The binder covers a patch of an AsnC-family transcriptional regulator from Pseudomonadota where a helix lies beside the exposed edge of a β-strand. It sets its second helix and fourth strand against this surface.

Target: MTFIVMVELERERIDQLDAFRRIVRKEVQVQQCYYVTGEADFTLICTARNMADFEALTQRLFFENANVRRFRTSVVMDRAKVGLSVSTEEE

Starting binder: GIKVFRFNASPRMERFAKKVIKILNPVLEKHRGEVISARVDIQPDHVTIFITVRSSDAYNDVMRAFEEIAADAKRHGNSVALILDFER

The predicted pose of the binder on its target:
Amino acid sequence: MTFIVMVELERERIDQLDAFRRIVRKEVQVQQCYYVTGEADFTLICTARNMADFEALTQRLFFENANVRRFRTSVVMDRAKVGLSVSTEEE
Amino acid sequence: GIKVFRFNASPRMERFAKKVIKILNPVLEKHRGEVISARVDIQPDHVTIFITVRSSDAYNDVMRAFEEIAADAKRHGNSVALILDFER
Repeated sequence: MTFIVMVELERERIDQLDAFRRIVRKEVQVQQCYYVTGEADFTLICTARNMADFEALTQRLFFENANVRRFRTSVVMDRAKVGLSVSTEEE
Repeated sequence: GIKVFRFNASPRMERFAKKVIKILNPVLEKHRGEVISARVDIQPDHVTIFITVRSSDAYNDVMRAFEEIAADAKRHGNSVALILDFER
């Protein structure tokens, strides 16, 4: 199962952004993490075996992290295209 | 209560949305004090569910309800999405 999670932190000092990045980097179920513009601080691409596995993931990443003020989960219904490649072909 | 918005909703999507609301209502009632908002948007070929909660228990129960909704949608060829917010 694939989930897109937008995360908003309560405190956004450089050390707190770095603390969040370190947590996420250790988490194998977080496949991608982006520091983004907009309302959220980070956008995560998460995977889980099933819904119970995702519940455990959100508990340790978000609910147990007091600096996570808000998070929004979009359940991925179809992975129509997955990739991050940017063409470097030149004339 | 669940707010319902219609964007050229088809009769088929109206019927599907009724099922969606029927599954969601008991969960939202169970967590009444922890649900900030609930909204269902009915489009011609799609239903989108927006729910904001303030507890992990409400969050988890809404996700489990969506698993039931998604299974029903698959059986009947309907399209549905959930956007679930947690806010402290």

All structures and binding changes here are computed, not measured in the lab. Each design mutates the parent sequence, the best binder so far.

## Design 1

Problem: Binder I83 rests against target R72. I83T: keep or toss, binding-wise?

Solution: Either. Predicted binding is about the same, and the parent stays. Threonine still meets R72, suggesting that this contact tolerates a smaller, polar residue.

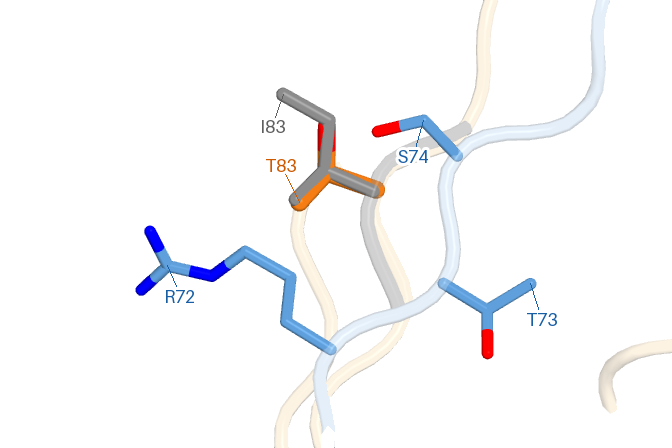
I83T near target R72, T73 and S74, with the old side chain gray, the new one orange and target residues blue. Only one of the repeated predictions is pictured each time, with dashes for its possible hydrogen bonds; some don't hold up in repeat predictions, and the text doesn't count them.

## Design 2

Problem: Binder F66 touches target V75 and M77, while binder E67 touches target M51. Keep, cut, or indifferent on F66P+E67K?

Solution: Cut; predicted binding is far worse. No reliable bound arrangement emerges. Proline may disrupt the helix, but neither mutation is tested alone.

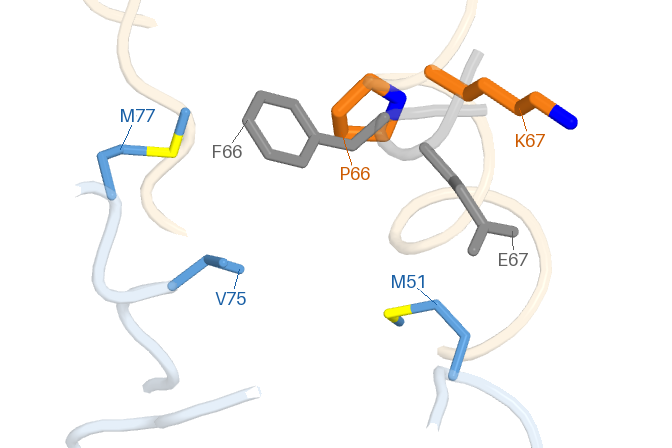
F66P+E67K near target M51, V75 and M77.

## Design 3

Problem: Binder F86 lies against target F63 and F71, pairing backbones with the latter. Would F86L leave binding unaffected?

Solution: No, modelled binding drops. Leucine keeps those contacts, but binder R88 loses its hydrogen bond to target V68. The smaller side chain probably fills this aromatic site less well.

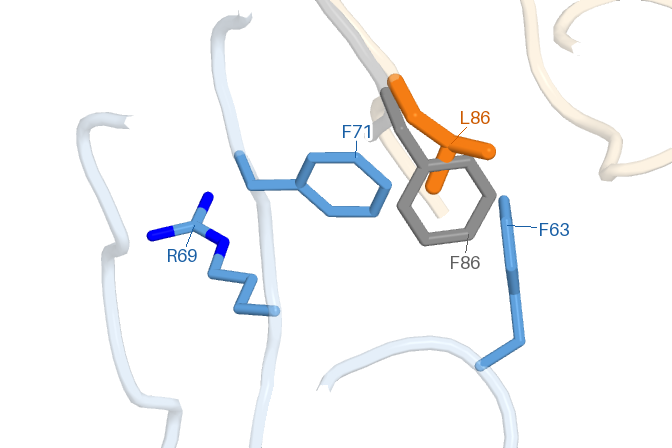
F86L near target F63, R69 and F71.

## Design 4

Problem: Binder Y59 contacts target F54, F63, F71 and T73, hydrogen-bonding to T73. Which way, if any, does Y59M move binding?

Solution: Downward, by prediction. Methionine reaches only target F63 and F71. Losing the ring and hydroxyl apparently outweighs a new hydrogen bond from binder S56 to target Q59.

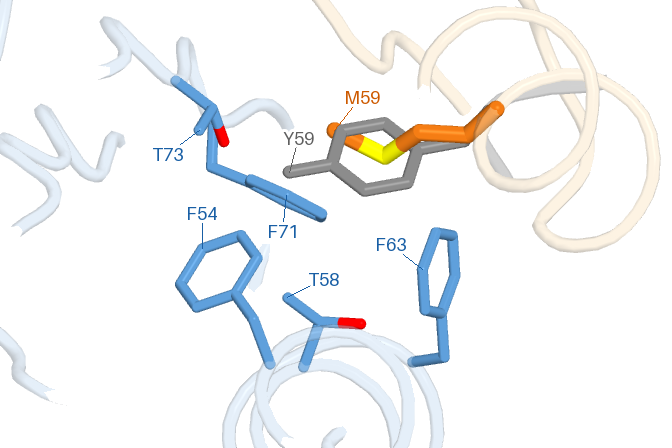
Y59M near target F54, F63, F71 and T73.

## Design 5

Problem: Binder S55, in a loop, only grazes target F63. Keep or toss S55P?

Solution: Toss; computed binding falls sharply, and the binder's placement becomes uncertain. So faint a contact cannot explain this; proline may distort the approach to the helix.

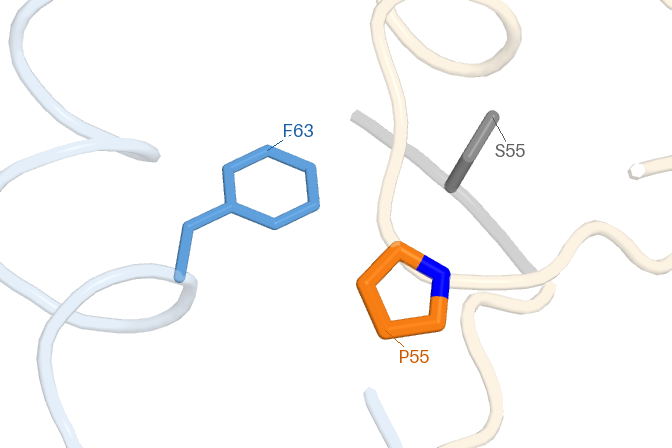
S55P near target F63.

## Design 6

Problem: Binder F86 sits against target F63 and F71. What is the call on F86W?

Solution: Keep; predicted binding improves, and F86W enters the parent sequence. Tryptophan retains those contacts, and binder R88 now touches target A66. The broader ring plausibly covers the target's phenylalanines more fully.

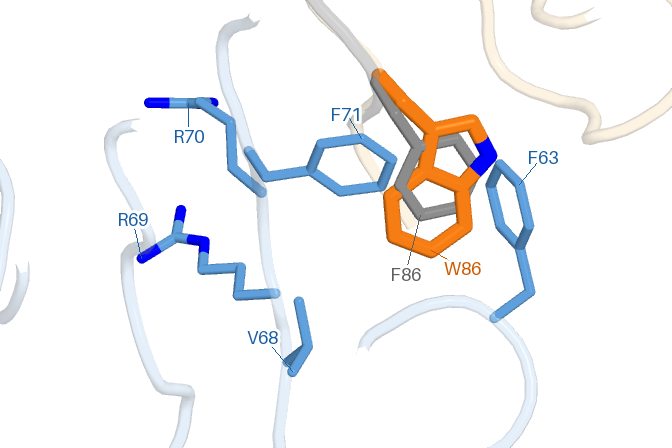
F86W near target F63, V68 and F71.

## Design 7

Problem: Binder I42 and V62 make no lasting target contact. Is it true that I42V+V62I would leave binding unaffected?

Solution: Yes, essentially unaffected in the prediction, so the parent stands. Both replacements are conservative, and neither engages the target.

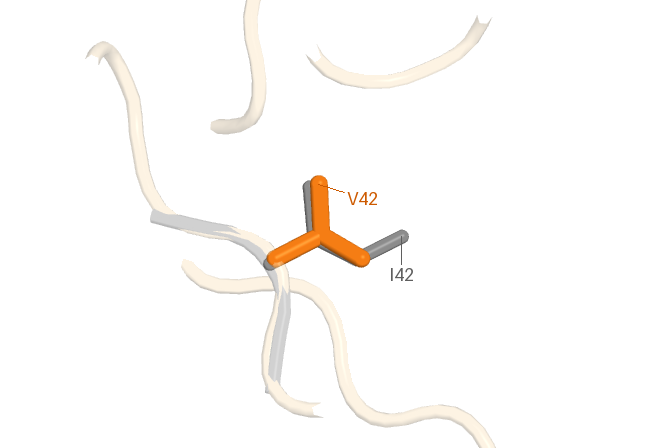
I42V, with no target residue close enough to draw.

## Design 8

Problem: Binder L84 pairs its backbone with target T73. Indicate the direction of any binding change for L84K.

Solution: Steeply downward in the model, with no dependable complex. Lysine could make the same backbone bond, so leucine's hydrophobic side chain may help hold the binder's strand in place.

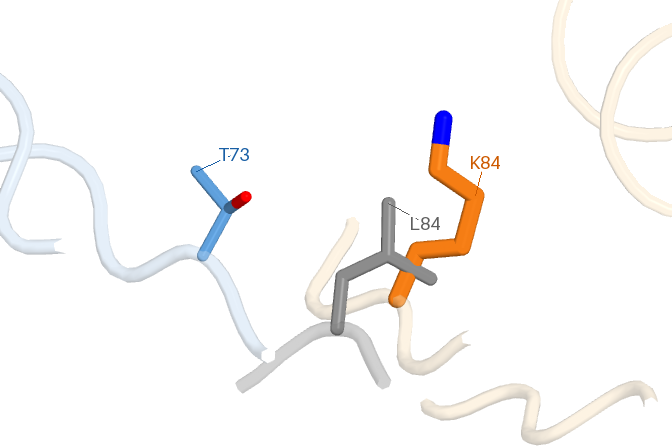
L84K near target T73.

## Design 9

Problem: Binder N60 leans on target E55. N60Y: keep or toss?

Solution: Toss; predicted binding worsens. Tyrosine hydrogen-bonds to target T58, Q59 and the E55 backbone, and touches target F63. However, binder Y59 loses target F54, so the added bulk may disturb more valuable packing.

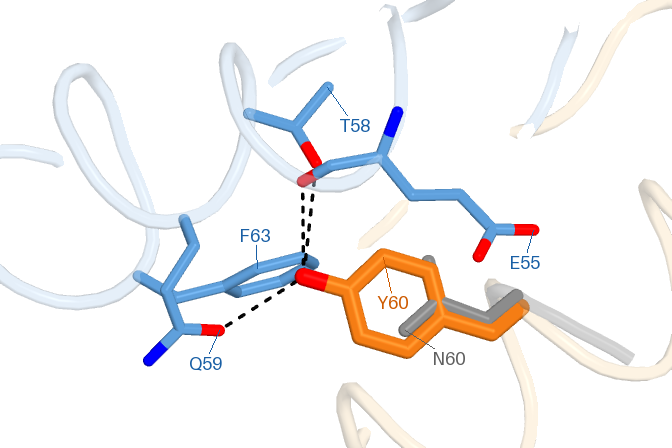
N60Y near target E55, T58, Q59 and F63.

## Design 10

Problem: Binder D85 forms a salt bridge with target R72. Keep, cut, or indifferent on D85S?

Solution: Indifferent; computed binding is flat, and the parent is unchanged. Serine hydrogen-bonds to R72 instead, so the charge seems dispensable.

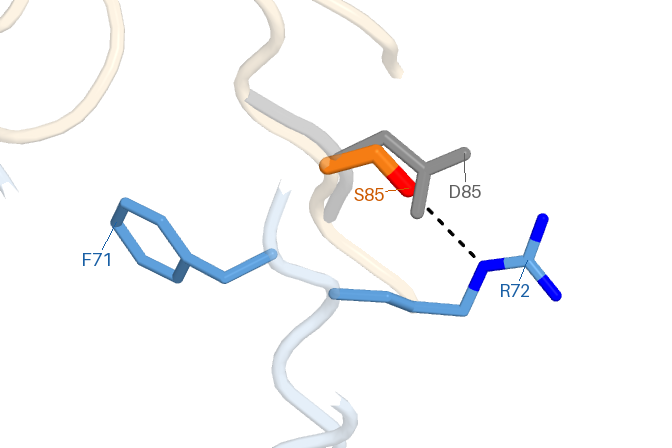
D85S near target F71 and R72.

## Design 11

Problem: Binder R88 hydrogen-bonds to the backbones of target N65, V68 and R69, and touches A66. Would R88Y leave binding unaffected?

Solution: No, binding is expected to drop. Tyrosine touches target R69 and bonds to target E10, but the backbone bonds disappear. Arginine's long, donor-rich side chain probably suits this loop's carbonyls better.

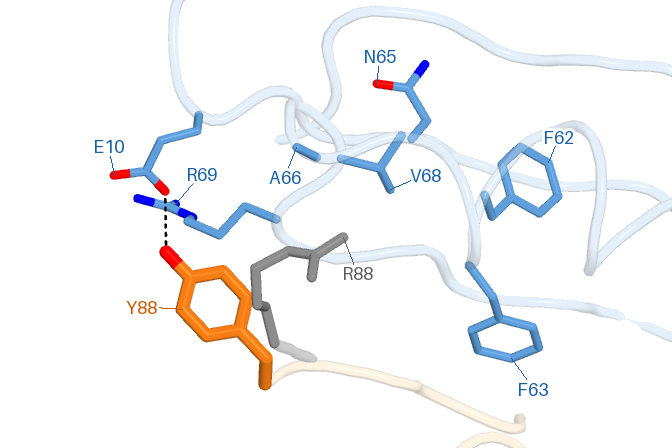
R88Y near target E10, N65, V68 and R69.

## Design 12

Problem: Binder Y59 contacts target F54, F63, F71 and T73; binder L84 pairs with T73. Which direction, if any, for Y59K+L84N?

Solution: Downward; predicted binding deteriorates. Both positions still bond to T73, but lysine misses F54. The lost ring, the lost leucine or both could be responsible.

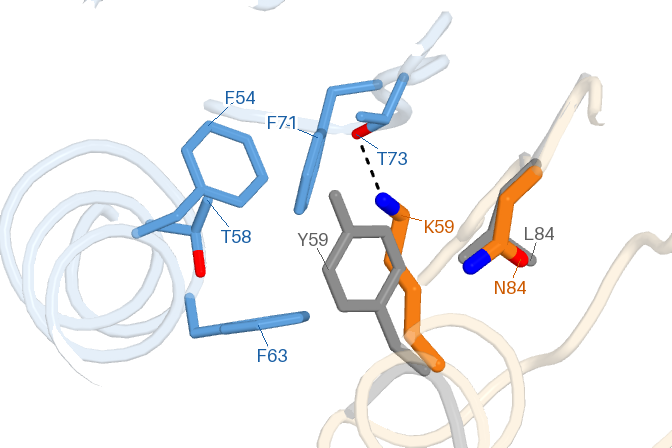
Y59K+L84N near target F54, F63, F71 and T73.

## Design 13

Problem: Binder N60 touches target E55, and binder D85 forms a salt bridge with target R72. Keep or toss N60Y+D85F?

Solution: Toss; modelled binding is far worse. Tyrosine behaves much as before, while phenylalanine lies against target R70 and R72 without a polar bond. N60Y alone costs less, so D85F probably adds to the loss.

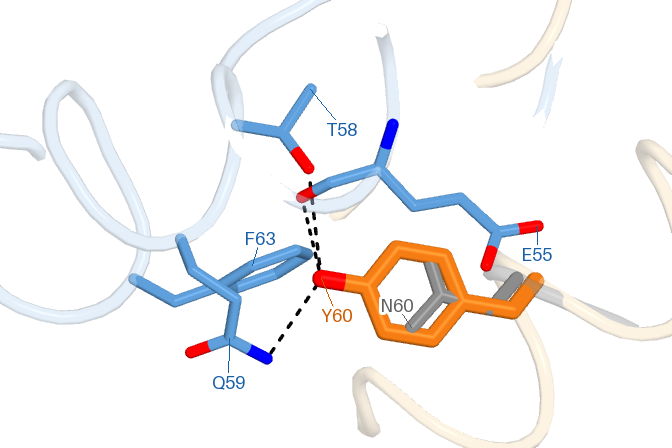
N60Y near target E55, T58, Q59 and F63.

## Design 14

Problem: Binder W86 rests on target F63 and F71. What is the call on W86Y?

Solution: Cut; predicted binding worsens. Tyrosine keeps both partners, but binder R88 slips off target A66. Again, the larger ring system seems to fit better.

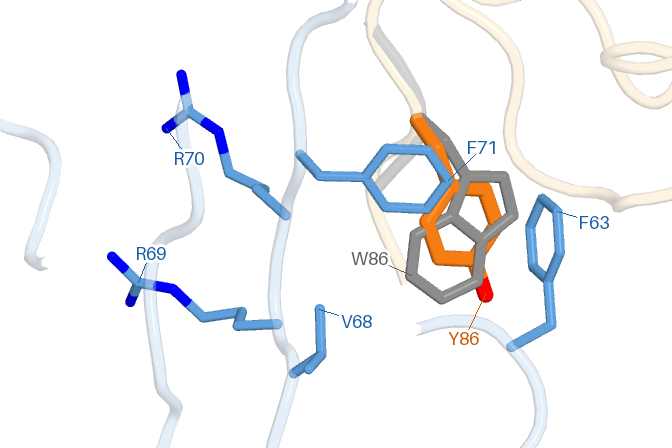
W86Y near target F63, V68 and F71.

## Design 15

Problem: Binder S56 touches target F63, and binder E67 touches target M51. Would S56K+E67M leave binding unaffected?

Solution: No, computed binding rises, and both mutations join the parent sequence. Lysine keeps F63 and hydrogen-bonds to target Q59. Methionine spans target M1, M51 and V75, a greasy patch that probably suits it better than glutamate. Either mutation could account for the gain.

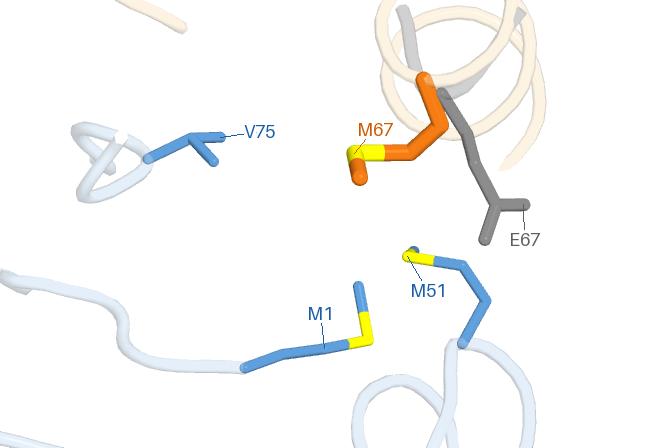
E67M near target M1, M51 and V75.

## Design 16

Problem: Binder Y59 sits among target F54, F63 and F71 and bonds to T73; binder M63 touches target M51, T73 and V75. Which way, if any, does Y59F+M63V move binding?

Solution: Downward, by prediction. Phenylalanine keeps the packing but lacks the hydrogen bond. Valine reaches only target M51 and F54, and binder M67 loses M51. The missing hydroxyl and shorter reach may both matter.

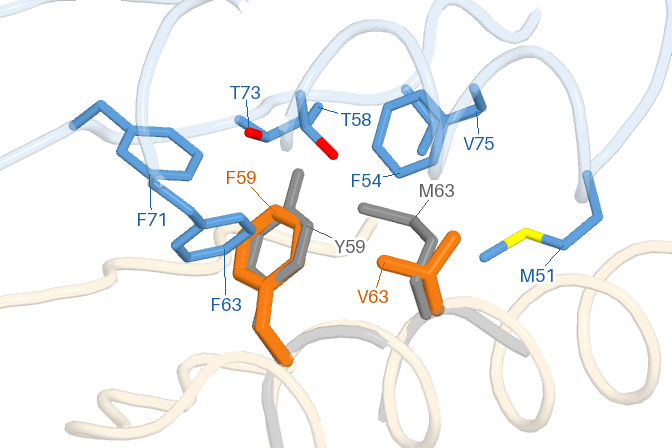
Y59F+M63V near target M51, F54, T73 and V75.

## Design 17

Problem: Binder F66 contacts target V75 and M77, which binder V80 just brushes. F66W+V80I: keep or toss?

Solution: Toss; predicted binding declines. Tryptophan keeps both partners, while isoleucine makes no stable contact. Binder M63 trades target T73 and V75 for F3, perhaps through crowding by either replacement.

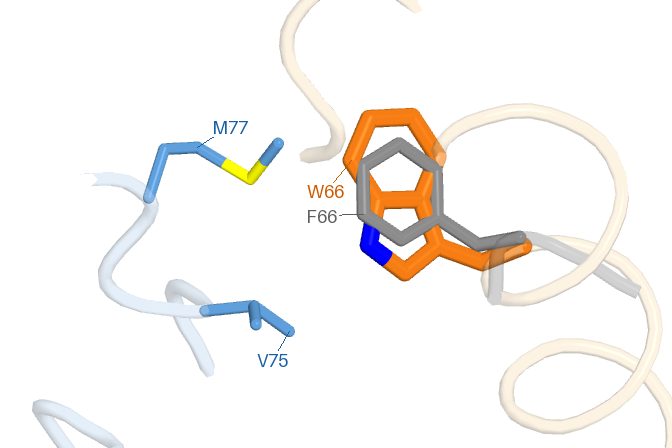
F66W near target V75 and M77.

## Design 18

Problem: Binder L84 meets target T73 backbone to backbone. Keep, cut, or indifferent on L84E?

Solution: Cut; modelled binding worsens although that bond survives. Since both charges fare poorly here, the likely cause is the loss of leucine's hydrophobic support within the binder.

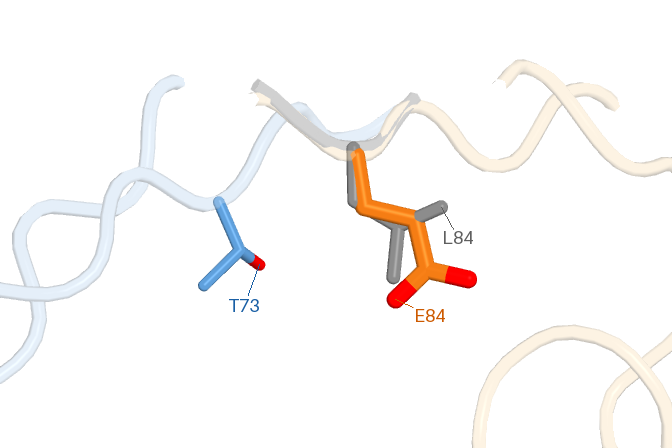
L84E near target T73.

## Design 19

Problem: Binder R64 forms a salt bridge with target E55. Is it true that R64P would leave binding unaffected?

Solution: No, predicted binding rises, and R64P is kept. Proline nestles against target M51. Binder M63 trades target V75 for F54, and binder A70 and K74 engage target M77 as binder F66 leaves it. Proline usually strains helices, but here it may reseat this one favorably.

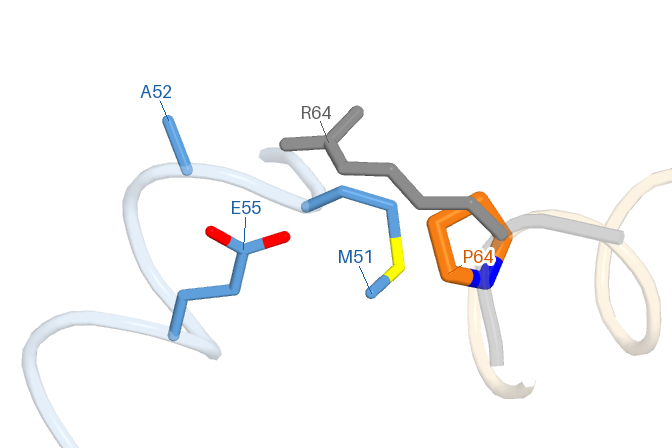
R64P near target M51, A52 and E55.

## What this target wants

The best design carries S56K+R64P+E67M+F86W. Its interface is confidently modelled, and its predicted binding is far better than the starting binder's.

Final binder: GIKVFRFNASPRMERFAKKVIKILNPVLEKHRGEVISARVDIQPDHVTIFITVRSKDAYNDVMPAFMEIAADAKRHGNSVALILDWER

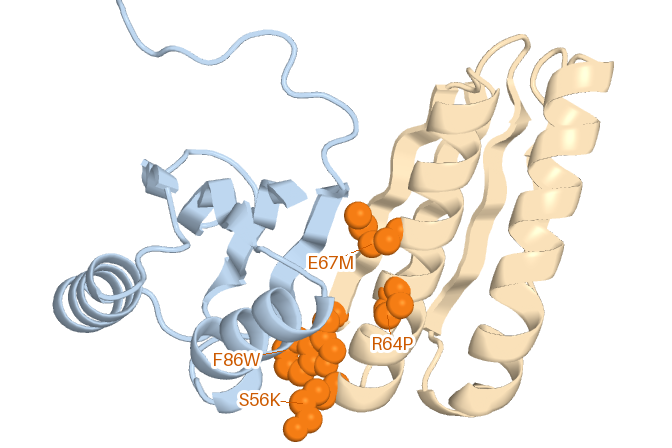
The final complex, with the target pale blue, the binder pale orange and side chains changed from the start as orange spheres.

The predictions favor aromatic residues against target F54, F63 and F71: tyrosine at binder position 59, which also bonds to target T73, and tryptophan at 86. Around target M51 and V75, they favor nonpolar packing from binder M63, P64, F66 and M67, although only the proline is tested alone. Binder K56, introduced together with M67, adds a bond to target Q59.

Along the target's strand, they favor backbone pairing, leucine at binder position 84, and arginine at 88 to engage the adjoining loop. Binder positions 83 and 85 tolerate small polar residues, and the salt bridges from 64 and 85 appear dispensable.

The predictions disfavor charge at binder position 84, smaller side chains at 86, tyrosine at 60 or 88, and proline at 55 and possibly 66. Extra hydrogen bonds seem a poor trade when they disturb the central aromatic packing.